User: What is the target, and where does the binder sit? These are the starting sequences.

Target: MMSTQEFQLILLQPPERLDENGGSALETQLARLLPQKQALWVIDLAQVDFMDSAGLVSLVSGLKSARQIGCRLVLCNVQASVRLVLELTQLDSVFEIFDSL

Binder: SRAIEEIREIGERLAKAKEEEIGGLMSRLERVVLENIDKKELAEEIIPKLDEALELVAKRMEEEGEDEMDPLVLIALIGMIKKLIRLVEEKRAQ

A model of the two together, with the target as the first chain:
């Protein structure tokens, strides 16, 4: 039997706004991925230029879900406006954040 | 005023809300605060109400038993309320 990587990289690229609607859409996408074990969940925020509290709750829900099943959730390409929200809420130390891929 | 009363009411609801309700309640709180952030006369009333909300939510972190909210979500909620307080403080200083 050939040895295969059970590790998966799951890439999600939310659109311009992580608000109540955008956050809900993200949660739905993540819920469909929960059966997959030992995955790296990458949320690519390159297109996201706005995030409010509802969107942030959705990101936190995603992080909670990933931790519960042993997956890592990371953020990348975080724009300045979203970075500021994370810093002001002091959640920038809670998320794994990479400047690029 | 209506804004101040709504902020108080949302804070009380956040203290007892189920996890799935937090996003909507925070969206409402954020909207009310930001819609009124330029009104200097309200800033001195908004901050104490947000502090009250923060205290009520922080108390959930101390409660034992059947609180269904994940501590991570409670930490995020506290951070979001602190962000609103800082935004009002910054606007007042202008």

Advisor: The target is an anti-sigma factor antagonist from Cyanobacteriota. Its site is a mostly helical surface, with nonpolar Leu56, Val57 and Val60 flanked by polar Ser53 and Lys64. The 94-residue minibinder faces it with helices 2 and 4. Every structure and outcome here reflects a computed view of the interface rather than a measurement.

User: In the first trial, would M61F make the binder better?

Advisor: Probably not; it looks unchanged. Neither side chain makes a lasting target contact from helix 3. The starting binder remains the working design, which changes only when an edit improves it.

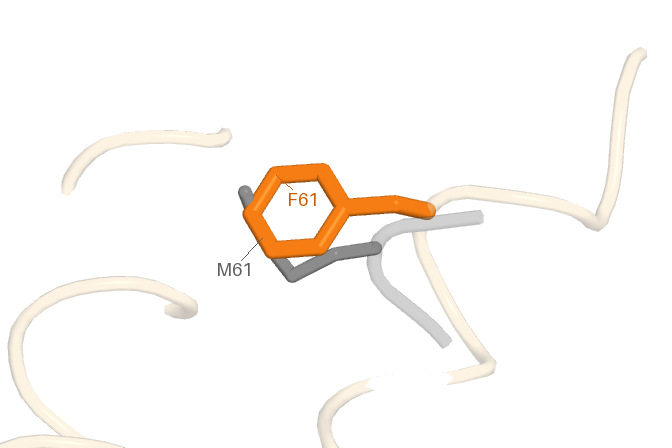
M61F, with the old side chain gray and the new orange; target residues, blue in other close-ups, are too distant to appear. In every panel, a dashed line is a polar contact in that particular model; only those that persist from model to model count as bonds in the text.

User: Suppose M80I is introduced. What happens to binding?

Advisor: It is predicted to improve. On helix 4, isoleucine keeps methionine's contacts with target Ser53 and Leu56 but gives up Val57, which binder Ile22 and Met26 now reach. The shorter side chain may let helix 2 settle closer. M80I joins the working design.

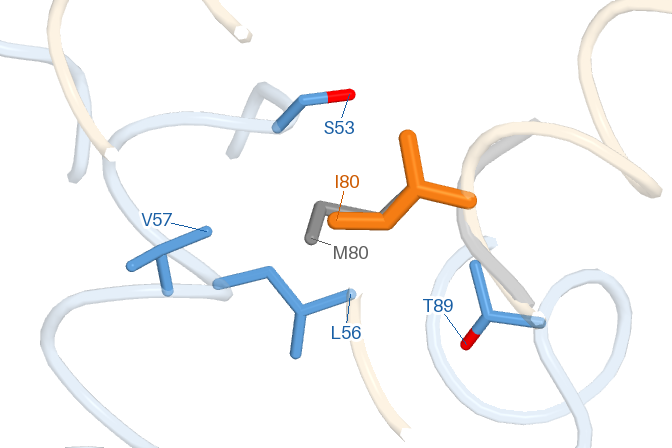
M80I beside target Ser53, Leu56, Val57 and Thr89.

User: Would A76W tighten or loosen the grip?

Advisor: Loosen it greatly, by prediction. Binder Ala76, on helix 4, rests against target Val60, and with tryptophan the binder cannot be placed reliably. There is probably no room for the rings.

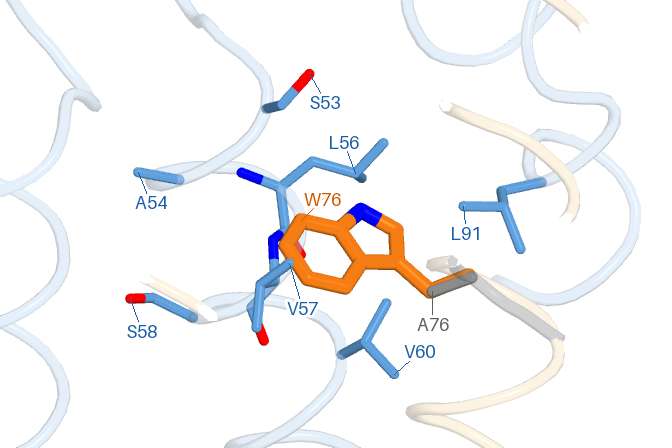
A76W overlaid on the earlier pose, near target Leu56, Val57, Val60 and Leu91.

User: Does binding rise after R86E?

Advisor: No, predicted binding falls sharply. Binder Arg86, on helix 4, hydrogen-bonds to the backbone of target Leu88, while the variant has no dependable pose. Glutamate cannot donate that bond, and its reversed charge may also hurt.

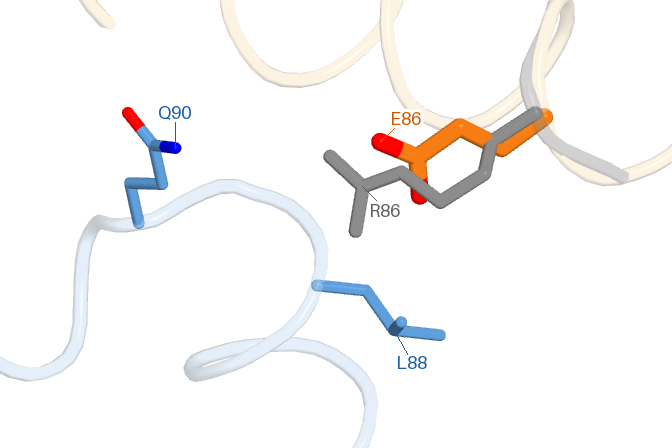
R86E beside target Leu88 and Gln90.

User: Does E30Q give better affinity than the working design has?

Advisor: No, much poorer predicted affinity. Binder Glu30, on helix 2, hydrogen-bonds to the side chain and backbone of target Ser53, despite the nearby negative Asp52. Glutamine removes that repulsion, yet the pose becomes uncertain, suggesting that the carboxylate's hydrogen bonds outweigh it.

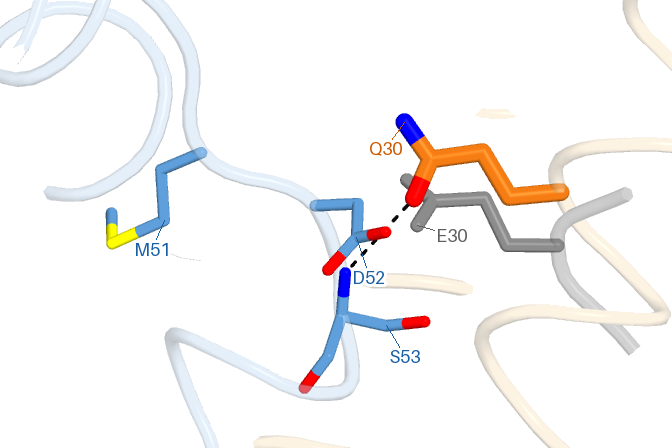
E30Q beside target Met51, Asp52 and Ser53.

User: Should S27W be considered a gain-of-binding variant?

Advisor: No, it is expected to lose binding. Serine on helix 2 grazes target Glu20 and Ala54, whereas tryptophan presses against Ala54. Its bulk may disturb the neighboring fit.

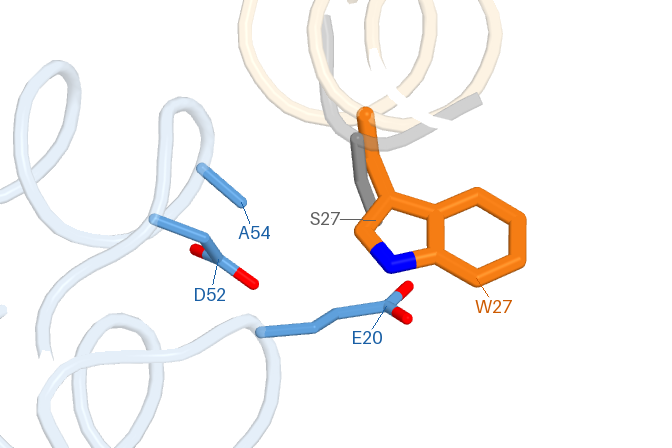
S27W beside target Glu20, Asp52 and Ala54.

User: Would G24A make the binder better?

Advisor: Probably not; it looks about the same. Glycine and alanine both merely brush target Glu20 from helix 2, so the extra methyl seems to add little.

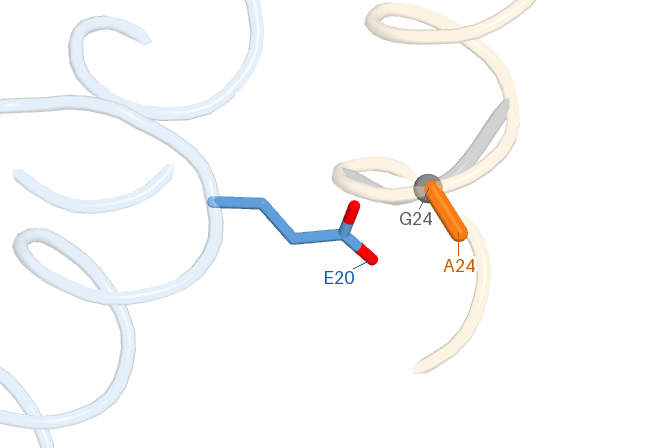
G24A beside target Glu20.

User: Suppose I80L is introduced. What happens?

Advisor: Modelled binding weakens. Leucine retains target Ser53 and Leu56 and adds Thr89, but binder Met26 loses its hold on target Val57. Where the side chain branches appears to matter, and Ile80 stays in the binder.

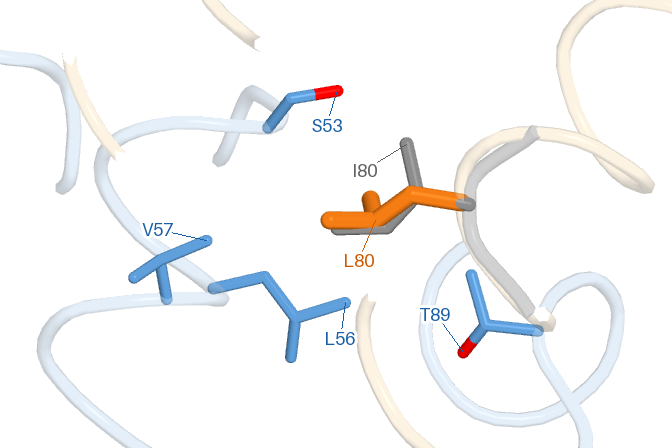
I80L beside target Ser53, Leu56, Val57 and Thr89.

User: Would E30F tighten or loosen the grip?

Advisor: The prediction is a far looser grip. Phenylalanine cannot reproduce glutamate's hydrogen bonds to target Ser53, and no convincing pose emerges. As with glutamine, losing the carboxylate is the likely cause.

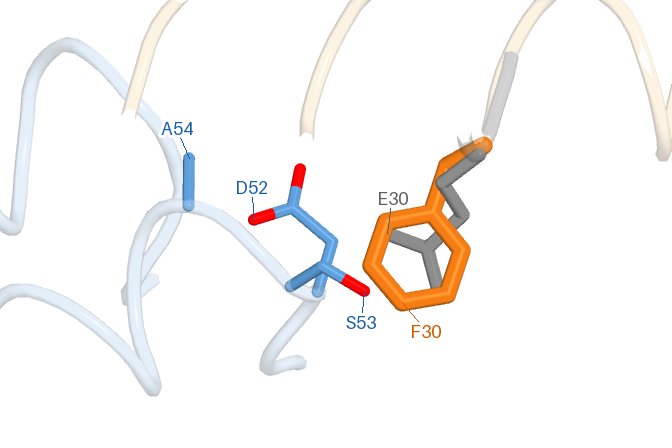
E30F overlaid on the earlier pose, near target Asp52, Ser53 and Ala54.

User: Does binding rise after V73L?

Advisor: Yes, computed binding rises greatly. Valine on helix 4 hardly reaches target Val60, while leucine sits against Val60 and Ser61. The longer reach plausibly fills a gap, outweighing the lost packing between binder Glu19 and target Lys64. V73L joins the working design.

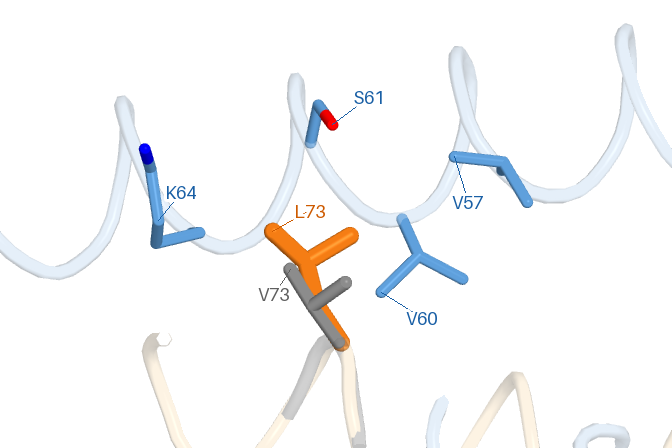
V73L beside target Val57, Val60, Ser61 and Lys64.

User: Does D70Y give better affinity than the working design has?

Advisor: No, far poorer affinity is expected. Asp70, in a binder loop, lies against target Lys64, and tyrosine leaves the binder's placement in doubt. A small acidic residue probably suits that positive neighbor better than a large neutral ring.

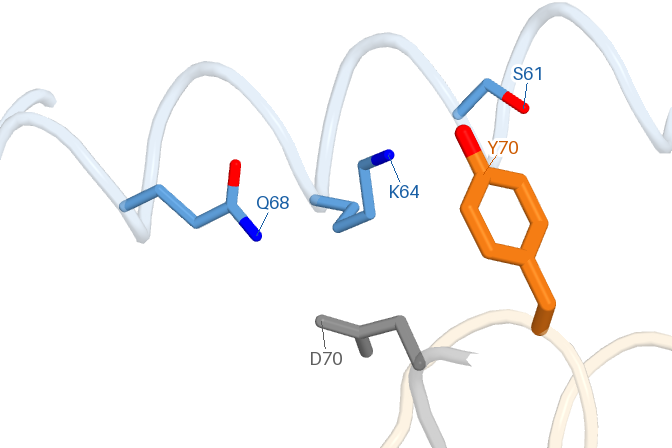
D70Y overlaid on the earlier pose, near target Ser61, Lys64 and Gln68.

User: Should A76I count as a gain-of-binding variant?

Advisor: No, it suffers a large predicted loss. Alanine fits against target Val60, whereas isoleucine yields no trustworthy pose. Together with the tryptophan trial, this suggests that only a small side chain fits.

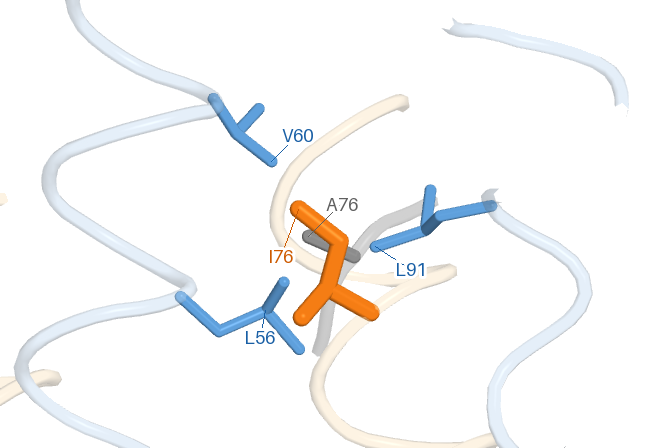
A76I beside target Leu56, Val60 and Leu91.

User: Would M26A make the binder better?

Advisor: Probably, yes. Methionine on helix 2 leans on target Val57, while alanine only skims Ser53 and Val57. Reduced contact does not itself explain the gain, though less bulk may ease crowding. M26A joins the working design.

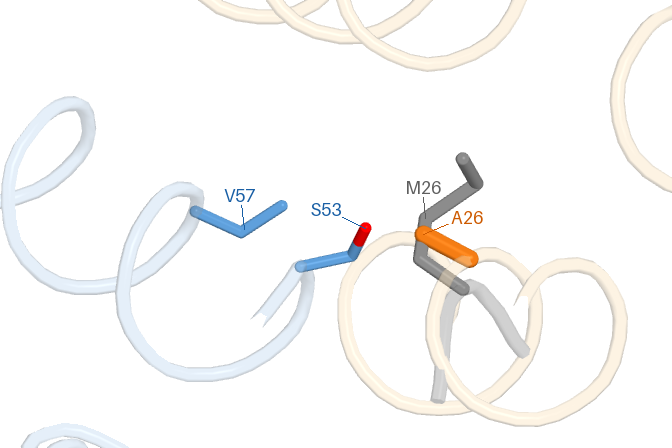
M26A beside target Ser53 and Val57.

User: Suppose D51E is introduced. What happens to binding?

Advisor: Little change is expected. This helix 3 position keeps its charge, and neither residue engages the target consistently.

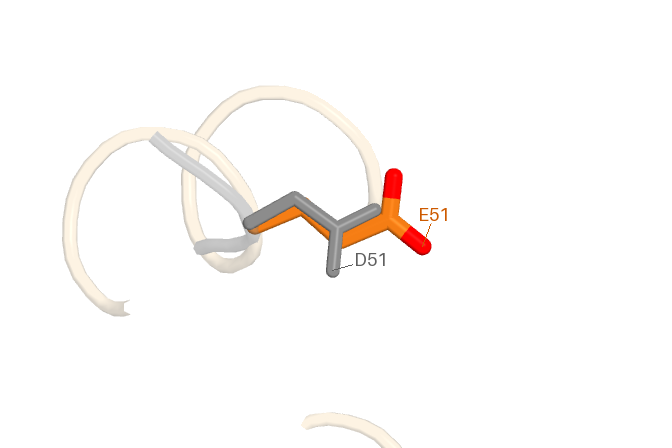
D51E, with no target residue near enough to draw.

User: Would R86L tighten or loosen the grip?

Advisor: Neither, by prediction. Binder Arg86 now only grazes target Leu88 and Gln90, and leucine grazes Leu88. Arginine looks dispensable in this design, hinting that glutamate's earlier penalty comes from its negative charge.

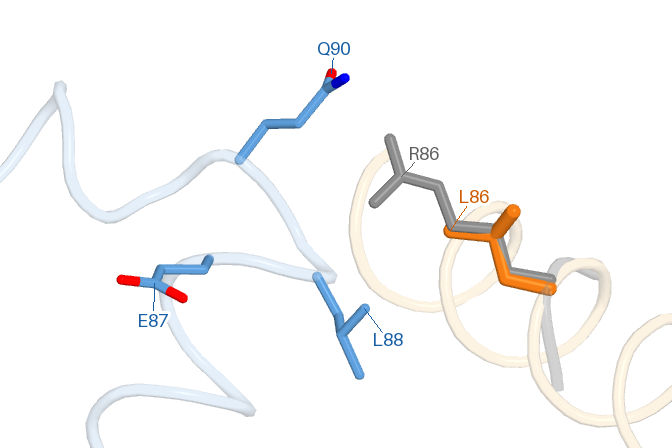
R86L beside target Glu87, Leu88 and Gln90.

User: Does binding rise after I80M?

Advisor: No, predicted binding falls steeply. Restoring methionine keeps target Ser53 and Leu56 and adds Val57, while binder Glu30 now presses on target Asp52. Crowding those like charges may contribute, and isoleucine's shape again seems the better fit.

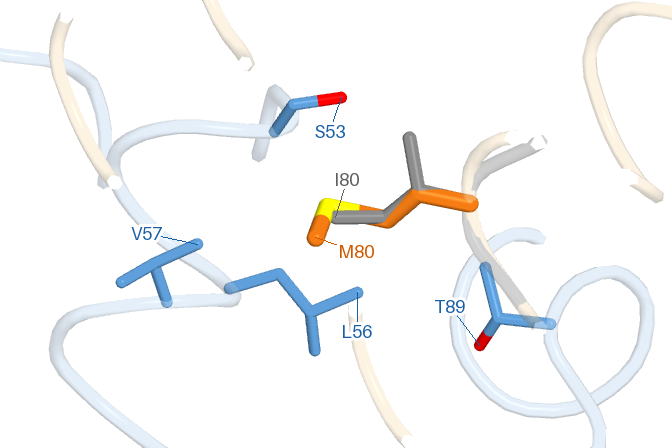
I80M beside target Ser53, Leu56, Val57 and Thr89.

User: Does I22L give better affinity than the working design has?

Advisor: No, about equal modelled affinity. On helix 2, leucine touches target Val57 more lightly than isoleucine does. Binder Leu72 trades target Arg67 for Val60, and binder Leu73 picks up target Ser61, so the shifts may cancel.

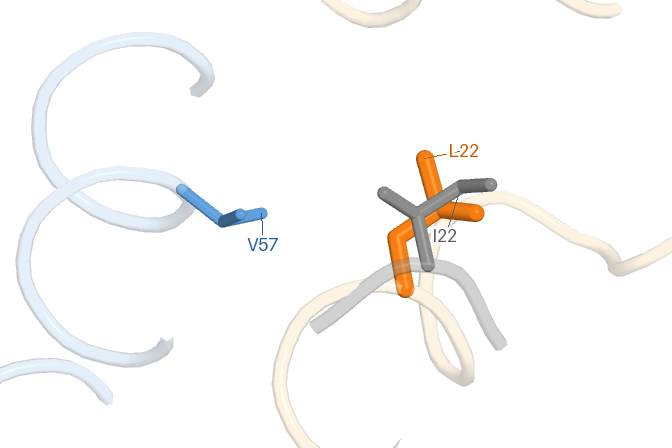
I22L beside target Val57.

User: Should I4V be considered a gain-of-binding variant?

Advisor: No, it is predicted to be neutral. Both residues sit on helix 1 without a stable target contact.

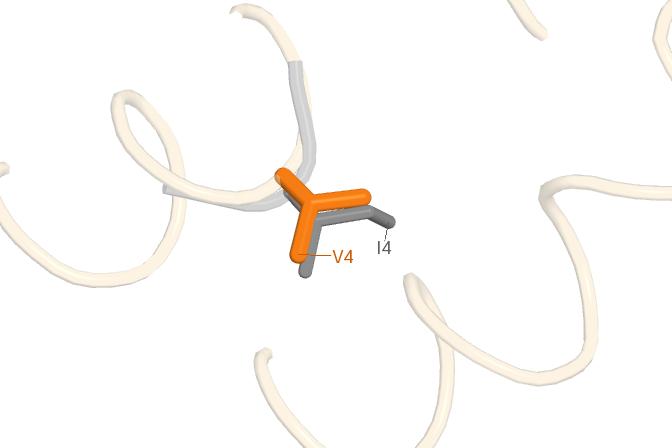
I4V, with no target residue within drawing distance.

User: Would A26Q make the binder better?

Advisor: Probably not; it looks worse. Glutamine meets target Ser53 and Val57 more fully than alanine, and binder Lys82 and Lys83 gain hydrogen bonds to target Gln90 and Ser53, respectively. However, binder Ile22 loses target Val57. Like methionine, glutamine may simply take up too much room.

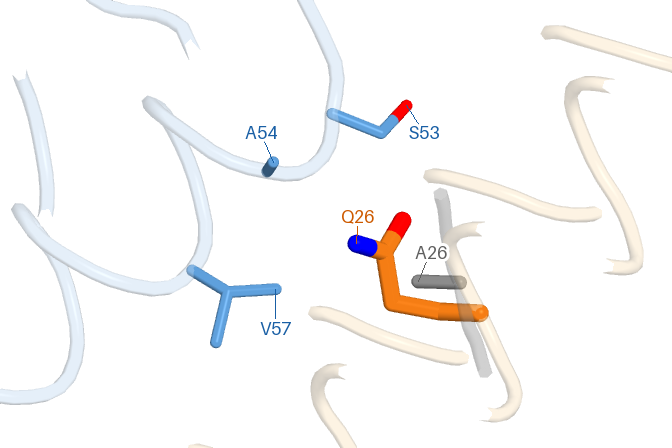
A26Q beside target Ser53, Ala54 and Val57.

User: Which design is best overall?

Advisor: The working design carrying M26A/V73L/M80I, which is predicted to bind far better than the start.

Final sequence: SRAIEEIREIGERLAKAKEEEIGGLASRLERVVLENIDKKELAEEIIPKLDEALELVAKRMEEEGEDEMDPLLLIALIGIIKKLIRLVEEKRAQ

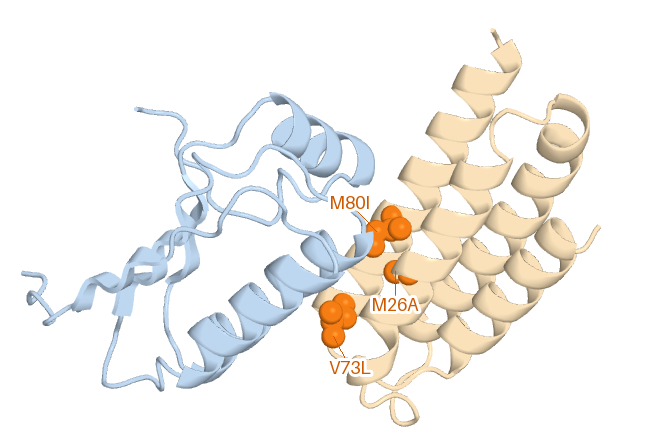
The final complex, with the target pale blue, the binder pale orange and the M26A/V73L/M80I side chains as orange spheres.

User: What does this target want from a binder?

Advisor: The predictions favor carefully sized nonpolar side chains on binder helix 4: Leu73 reaching target Val60, a small Ala76 against the same residue, and Ile80 on target Ser53 and Leu56. On binder helix 2, they favor a small Ala26 and a Glu30 that hydrogen-bonds to target Ser53, with isoleucine or leucine at position 22 near target Val57.

Around that core, binder Asp70 and Glu19 meet target Lys64, the latter through a salt bridge. Binder Leu72 covers target Leu63, Lys64 and Arg67, and binder Lys83 lies along target Leu88 and Thr89. Of these four binder residues, only Asp70 is tested by an edit.

The predictions disfavor bulk at binder positions 26, 27, 70 and 76, leucine or methionine at 80, glutamate at 86, and removal of the carboxylate at 30. Here, a side chain that fits its space appears to matter more than one that touches additional residues.